# Nanobody substitutions against a Lacticaseibacillus HTH protein

The target is an HTH cro/C1-type domain-containing protein from Lacticaseibacillus.

Target sequence: MLQRAAKDVKVSIKNRLNERGMTQREIGKMLGISAQQMSRAVAGASGPRDIEIREQIYKILGMDEKEV

Starting nanobody, numbered sequentially rather than by an antibody scheme: QVQLQESGGGLVQAGGSLRLSCAASGHTSSIISMGWFRQAPGKEREFVGAIQWGSGRTSYADSVKDRFTISRDNAKNTVYLEMNNLKPEDTAVYYCAALLVRTDDSGGKDYEMYWGQGTQVTVSS

In silico complex, binder last:
Amino acid sequence: MLQRAAKDVKVSIKNRLNERGMTQREIGKMLGISAQQMSRAVAGASGPRDIEIREQIYKILGMDEKEV
Amino acid sequence: QVQLQESGGGLVQAGGSLRLSCAASGHTSSIISMGWFRQAPGKEREFVGAIQWGSGRTSYADSVKDRFTISRDNAKNTVYLEMNNLKPEDTAVYYCAALLVRTDDSGGKDYEMYWGQGTQVTVSS
């Protein structure tokens, strides 16, 4: 049960953050990206940079990149 | 497996200075960044500062800007936090954090984030 619709991206990231005891802010600080860039990526924005950041977040959180 | 070991915490009077160290050991790959967070009793963990390993660029929380300095020793995989003009409000457990990446033979990247166990800093007035 790892498949995610694109509309569920923000919810699944937030759920995994809670499971890991981490915050979005903490990850952004360690990646060296702005809070705005983090917020856009977590909200599922579709720009090339947003997708790159979201994939990095997935890897840090141990999420499946294919959303399967 | 990577282990982060903080050291240098302790008790200091207001206005004093401390220097924290955090060494990364084990299966260290390429470090992207290392940094410091802190947590006072009853409060949420907050960012203190970080250094990007490649560029050396630092960033700091507003509350510690101009008083704290982060530096690194690449050869030792170690980050330092130099704390000056300490105030009672700086009292907290200080945690080291490290973000690492490993590139496999196919060009894929794995990102890993690690946390230390923390070192207590107590600033008495």
């Amino acid at each position: 049960m790892l498949q995610r619709a694109a509309k569920d991206v923000k919810v699944s990231i937030k759920n995994r953050l809670n499971e890991r005891g981490m915050t979005q802010r903490e990850i952004g600080k360690m990646l060296g990206i702005s809070a705005q860039q983090m917020s856009r990526a977590v909200a599922g924005a579709s720009g090339p940079r947003d997708i790159e950041i979201r994939e990095q977040i997935y890897k840090i959180l141990g999420m499946d990149e294919k959303e399967v | 497996q990577v282990q982060l070991q903080e050291s240098g915490g302790g008790l200091v009077q207001a206005g004093g200075s401390l220097r924290l160290s955090c060494a990364a050991s084990g299966h260290t790959s390429s470090i992207i960044s290392m940094g410091w967070f802190r947590q006072a009793p009853g409060k949420e963990r907050e960012f203190v500062g970080a250094i990007q390993w490649g560029s050396g660029r630092t960033s700091y929380a507003d509350s510690v800007k101009d008083r704290f300095t982060i530096s690194r020793d690449n050869a030792k995989n170690t980050v330092y936090l130099e704390m000056n003009n300490l105030k009672p409000e700086d009292t907290a457990v200080y945690y080291c954090a490290a973000l690492l990446v490993r590139t496999d033979d196919s060009g894929g990247k794995d990102y890993e984030m690690y946390w230390g166990q923390g070192t207590q800093v107590t600033v008495s007035s």

All structures and effects on binding described here are computer predictions, not measurements.

Variant 1. S33M, G35Y and A98I together score below the starting design, which serves as the reference. In that design, the binder's CDR1 residue Ser33 lies against target Met30 and hydrogen-bonds to its backbone, while Gly35 and CDR3 residue Ala98 only graze it. The variant cannot be placed reliably on the target. All three side chains grow, so crowding around Met30 is a plausible cause.

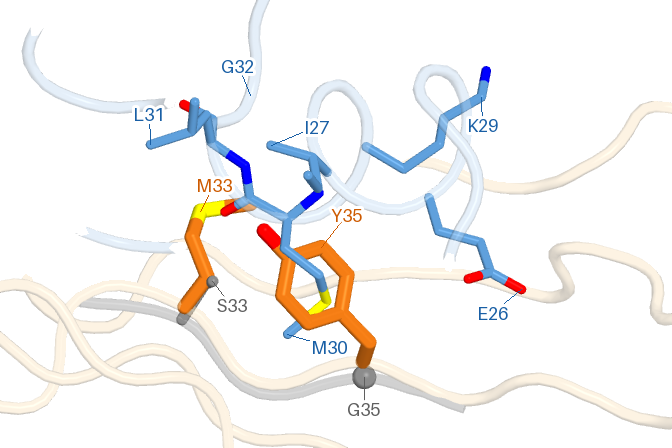
S33M and G35Y on the reference pose near target Met30, with old side chains in gray, new ones in orange and target residues in blue. Only one of the repeated predictions is pictured each time, with dashes for its possible hydrogen bonds; a bond that most other predictions lack is treated as absent in the text.

Variant 2. W53L and R57I, both in CDR2, are predicted to impair binding. Binder Trp53 has no persistent contact with the target, but Arg57 hydrogen-bonds to the backbone of Gly32, in a target loop. Isoleucine has no side-chain donor to replace that bond. However, the variant's pose is uncertain, and the loss of tryptophan could also matter.

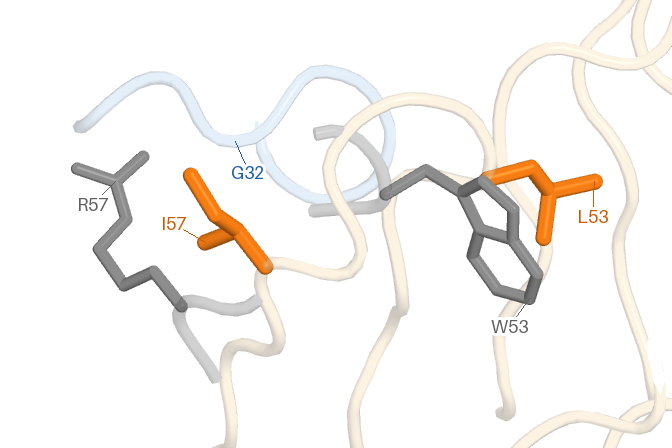
R57I and W53L, shown with target Gly32.

Variant 3. With G35I and K109Q, predicted affinity is lower. In the reference, CDR3 residue Lys109 uses its backbone to hydrogen-bond to target Lys59, something glutamine could in principle also do. Isoleucine at binder position 35 adds a branched side chain beside target Met30, where glycine has none. That bulk is a reasonable suspect, but no dependable pose emerges to confirm it.

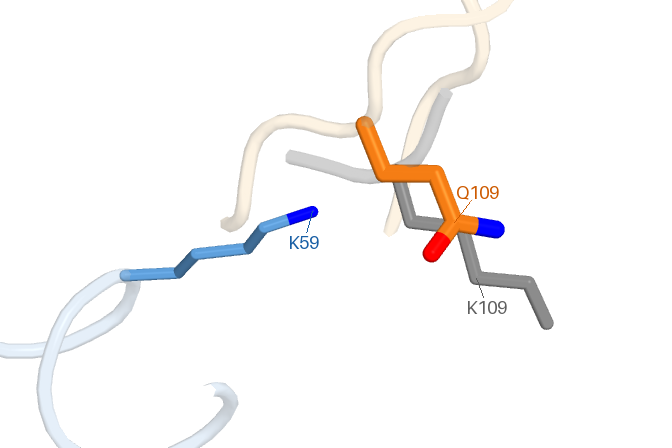
K109Q, shown with target Lys59.

Variant 4. The combination of M34D, G35F and Q52L is predicted to be deleterious. Binder Met34 and Gly35 brush target Met30, and CDR2 residue Gln52 lightly touches the target from Lys29 to Gly32. The model finds no convincing arrangement for the variant. Position 34 usually points into a nanobody's core, where aspartate is costly, and phenylalanine again adds bulk at 35.

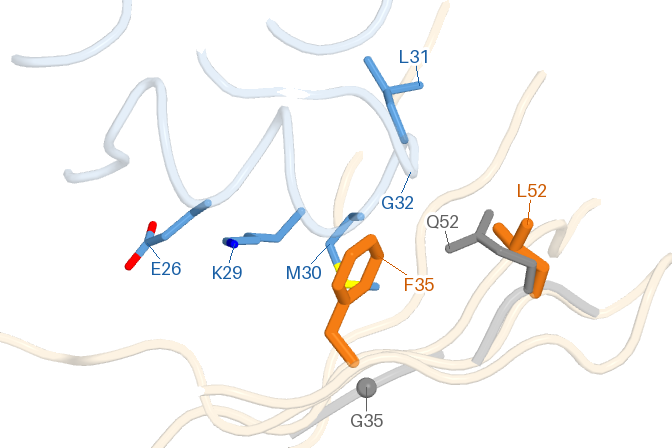
Q52L and G35F on the reference pose, near target Lys29, Met30, Leu31 and Gly32.

Variant 5. L99I, Y111Q and M113F, all in CDR3, score far above the reference, and this variant takes its place. Binder Ile99 keeps leucine's contacts with target Met30, Leu31 and Ile60. Phe113 retains methionine's contacts with target Met22 and Met30 and also reaches Ile27 and Ile60, suggesting that the ring fills this hydrophobic patch more fully. Gln111, like the tyrosine before it, hydrogen-bonds to target Gln56; it packs less widely but gains a main-chain hydrogen bond with Ile60. Elsewhere in the binder, Gln52 gains a bond to the target's Met30 backbone, and Lys109 loses its bond to Lys59. The gain cannot be assigned to any one substitution.

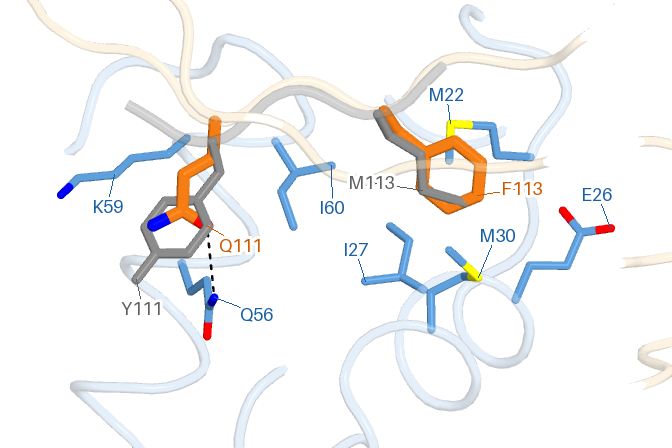
M113F and Y111Q among target Met22, Ile27, Met30, Gln56, Lys59 and Ile60.

Variant 6. The modelled interaction gets much weaker with I32V and S33D. Binder Ile32 only skims target Leu31 and Gln56, whereas Ser33 hydrogen-bonds to the backbone of Met30. The variant has no reliable pose. A serine hydroxyl can donate a hydrogen bond to a backbone carbonyl and a charged aspartate cannot, which may explain the drop, though valine may contribute.

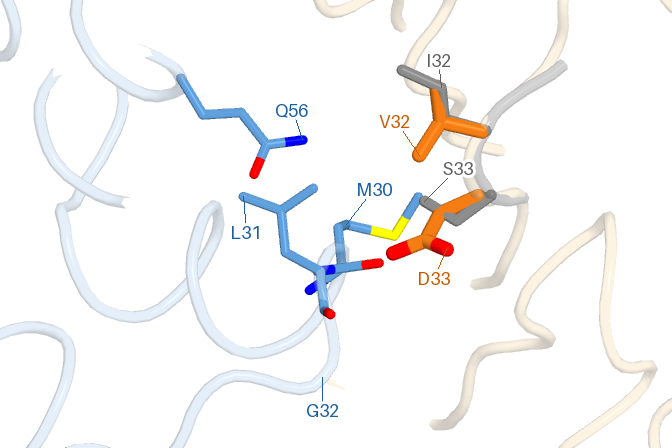
S33D and I32V on the reference pose, near target Met30, Leu31, Gly32 and Gln56.

Variant 7. S33Y with R57S is predicted to impair binding severely. Binder Tyr33 rests against target Met30 and Leu31, but serine's hydrogen bond to the Met30 backbone is gone, as is the one from binder Gln52. Position 57 has no lasting contact in either the current reference or the variant. The extra packing apparently fails to make up for the lost backbone bonds.

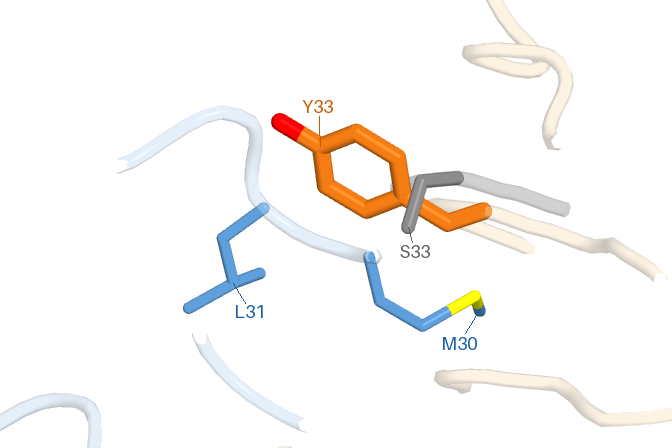
S33Y, shown with target Met30 and Leu31.

Variant 8. Predicted affinity is higher with I32L and T103V, and both are carried into the new reference. Binder Leu32 touches target Leu31 and Gln56 as lightly as isoleucine does, and CDR3 position 103 makes no stable contact as either threonine or valine. The contacts do not explain this gain.

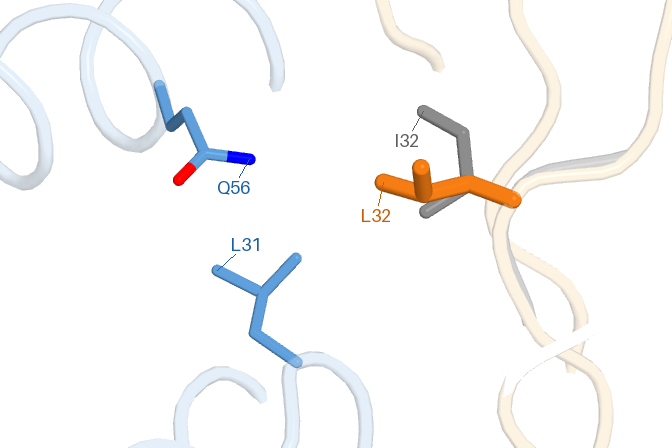
I32L, shown with target Leu31 and Gln56.

Variant 9. G35Y and A97I score far below the reference. Binder Ile97, in CDR3, still meets target Met30, as alanine does. Tyr35 now presses against target Met30 and Ile60 and hydrogen-bonds to the Ile60 backbone. These contacts look attractive, but they belong to a different pose, suggesting that the original arrangement has no room for the enlarged pair.

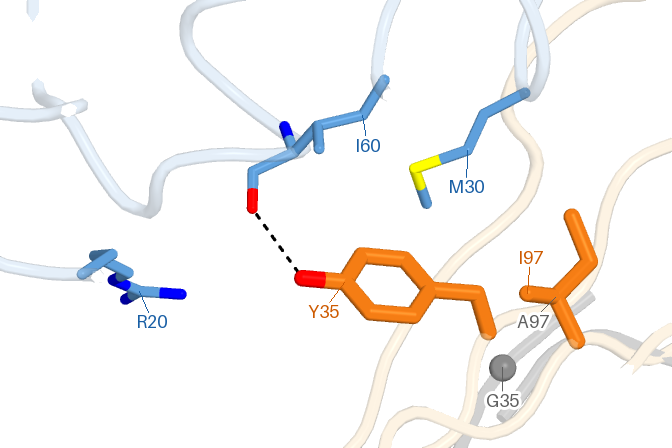
G35Y and A97I with target Arg20, Met30 and Ile60, the reference binder overlaid on the variant's pose.

Variant 10. Pairing G35K with F113Y is predicted to be strongly deleterious. Lysine brings length and charge to the binder beside target Met30. Tyrosine adds a hydroxyl to a ring that, in the reference, sits among target Met22, Ile27, Met30 and Ile60. Either polar group could be costly to bury there, but the variant's placement is too uncertain to tell.

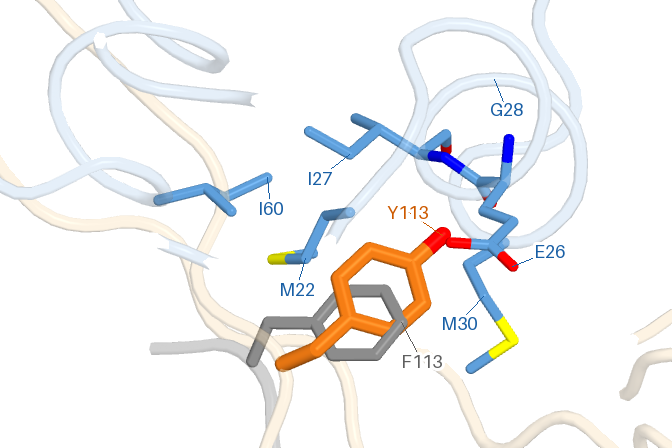
F113Y on the reference pose, among target Met22, Ile27, Met30 and Ile60.

Variant 11. G35N and A97S make the modelled interaction much weaker. In the reference, binder Gly35 and Ala97 both border target Met30, with the alanine packed against it. The replacements are fairly small, yet no trustworthy pose results. This suggests that the space around Met30 is sensitive to polarity, or to even modest added volume.

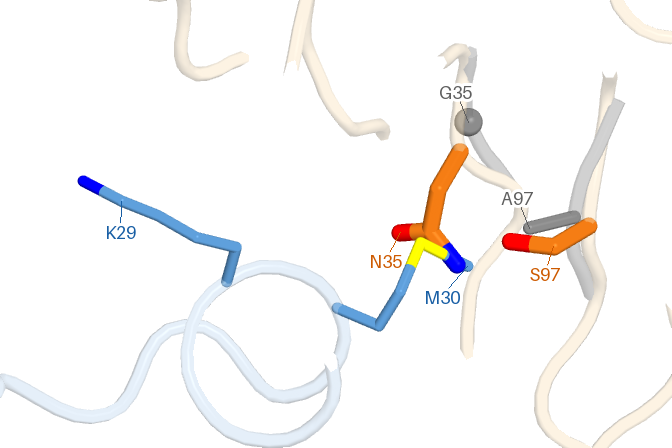
G35N and A97S on the reference pose, beside target Lys29 and Met30.

Variant 12. With S33Y, M34Y and G35Y, predicted affinity is far lower. This stretch of CDR1 runs past target Met30, with Ser33 supplying the hydrogen bond and the other two positions making only glancing contact. The model cannot settle on a pose for the variant. Consecutive tyrosines probably overfill the space and may disturb the nanobody's own packing.

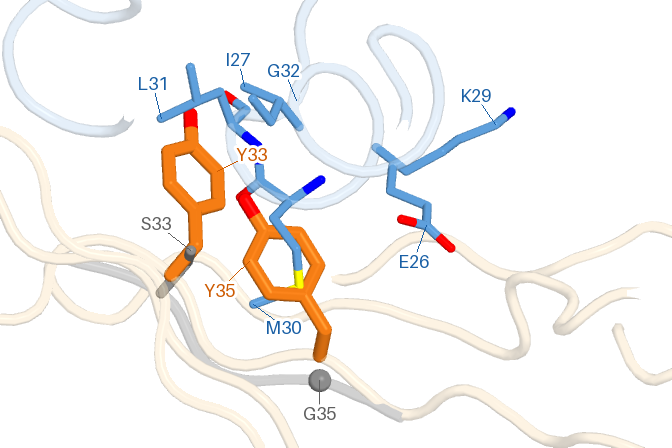
G35Y and S33Y on the reference pose, near target residues including Lys29, Met30 and Leu31.

Variant 13. S33G, R57H and K109H together score well below the reference. Binder Gly33 loses serine's hydrogen bond and most of its contact with target Met30. Position 57 still has no regular partner, and position 109 still just brushes target Lys59. The clearest change is therefore at 33, where avoiding bulk seems insufficient and the hydroxyl itself appears useful.

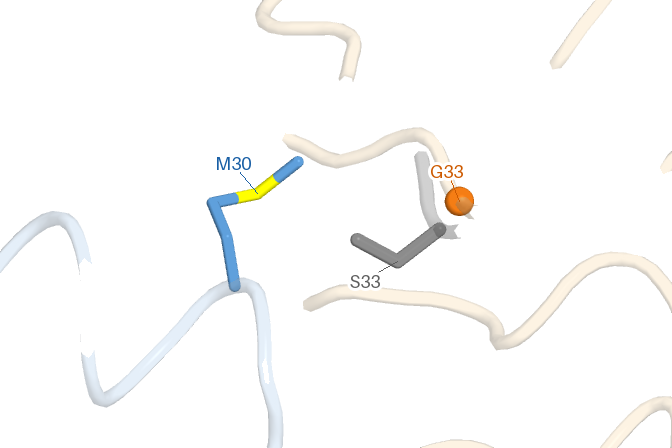
S33G, shown with target Met30.

Variant 14. Q111F and F113M are predicted to impair binding sharply. The pose shifts, and binder Phe111 contacts only target Ile60, giving up glutamine's hydrogen bonds and its packing on Gln56 and Lys59. Met113 keeps target Met22 and Ile27 but loses Met30 and Ile60. The result is consistent with a preference for phenylalanine at 113, although position 111 may share the responsibility.

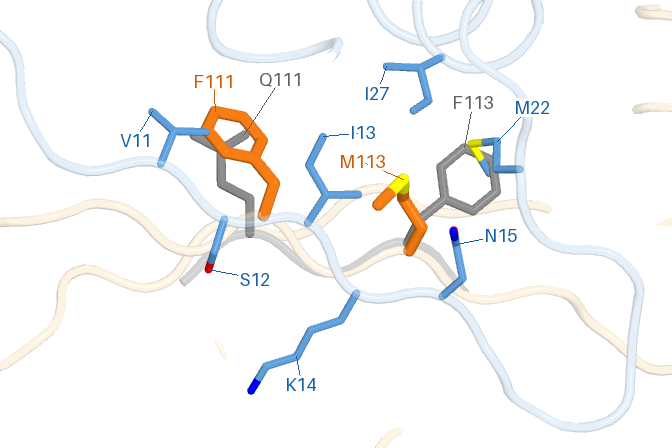
F113M and Q111F with target Val11 to Asn15, Met22 and Ile27, the reference binder overlaid on the variant's pose.

Variant 15. A large fall in predicted affinity follows G35R, A97P and F113Y. All three binder positions adjoin target Met30 in the reference, and the variant has no well-defined pose. Arginine adds bulk and charge, proline constrains the backbone at the base of CDR3, and tyrosine brings a hydroxyl to the hydrophobic patch. Any of these could be responsible.

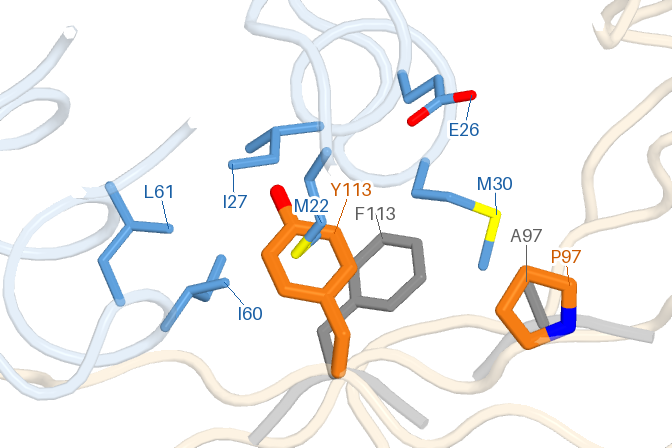
F113Y and A97P on the reference pose, near target Met22, Ile27, Met30 and Ile60.

Variant 16. A98V with F113R scores below the reference. Binder Arg113 keeps none of phenylalanine's contacts, as might be expected of a charged group facing a hydrophobic surface, and Val98 only grazes target Arg20, Met22 and Met30. The pose moves, and binder Gln111 loses its hydrogen bonds to target Gln56 and Ile60. Binder Leu32, Ala50 and Ile99 gain packing on target Ile60, Met30 and Met22, respectively, which may cushion the loss.

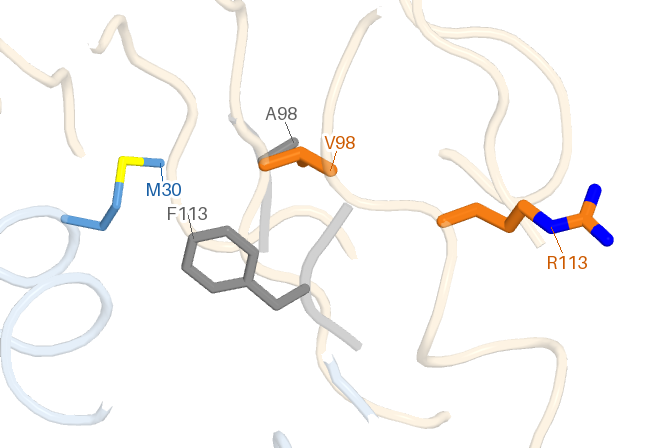
F113R and A98V with target Met30, the reference binder overlaid on the variant's pose.

Variant 17. Q111Y and E112K are predicted to be beneficial, and the variant becomes the reference. Binder Tyr111, the starting residue restored, lies against target Gln56 and Lys59 without glutamine's hydrogen bonds to Gln56 and Ile60. Position 112 reverses its charge but has no consistent target contact before or after. The contacts leave the gain unexplained, though they suggest that those hydrogen bonds are dispensable.

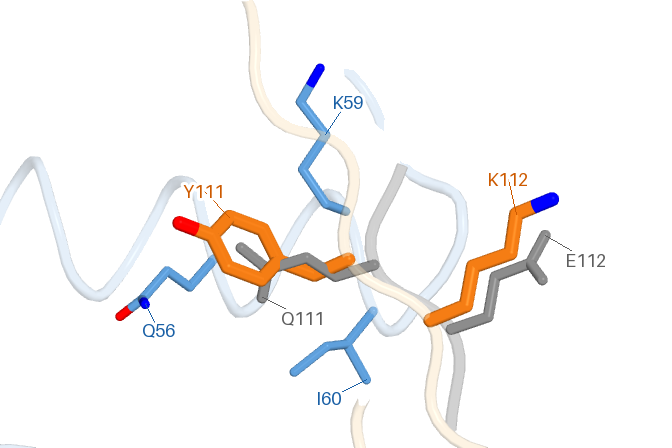
Q111Y and E112K, shown with target Gln56, Lys59 and Ile60.

Variant 17 is the best design overall. It carries I32L, L99I, T103V, E112K and M113F, scores far above the starting nanobody and has a confidently predicted interface.

Final sequence: QVQLQESGGGLVQAGGSLRLSCAASGHTSSILSMGWFRQAPGKEREFVGAIQWGSGRTSYADSVKDRFTISRDNAKNTVYLEMNNLKPEDTAVYYCAAILVRVDDSGGKDYKFYWGQGTQVTVSS

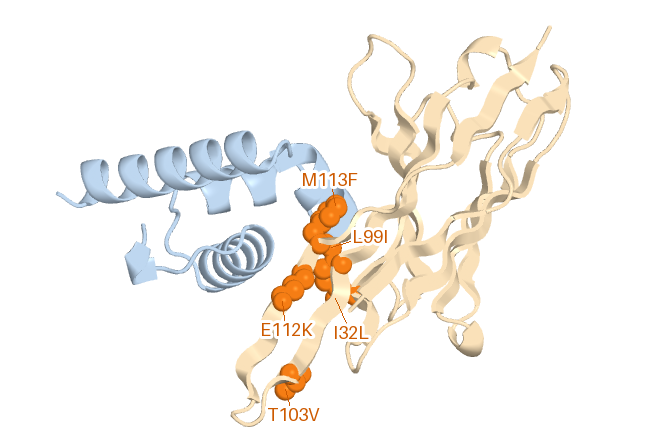
The final complex, with the target in pale blue, the binder in pale orange and side chains that differ from the start as orange spheres.

The predictions favor a binder that closely surrounds Met30, in a target helix. Binder Phe37, Ala97, Ile99 and Phe113 supply nonpolar packing against it, with Ile99 extending to target Leu31 and Phe113 to Met22 and Ile60. Phenylalanine is the favored residue at 113, and a branched aliphatic side chain suits 99. The target's backbone calls for polar partners: binder Ser33 and Gln52 hydrogen-bond to it at Met30, and Arg57, less consistently across designs, at Gly32.

Around this center, binder Tyr111 packs on target Gln56 and Lys59, where glutamine is also accommodated. In the framework, Arg45 forms a salt bridge with target Glu26 and a hydrogen bond to the Gly21 backbone, Phe37 and Trp115 lie against Glu26, and Phe47 meets Lys29. These framework contacts appear in both the starting and final models, but are untested by substitution.

The predictions disfavor replacing binder Ser33, giving Gly35 any of the side chains tried, enlarging Ala97 or Ala98, and putting a hydroxyl or charge at 113. Because every variant changes several residues at once, these are recurring patterns rather than isolated effects.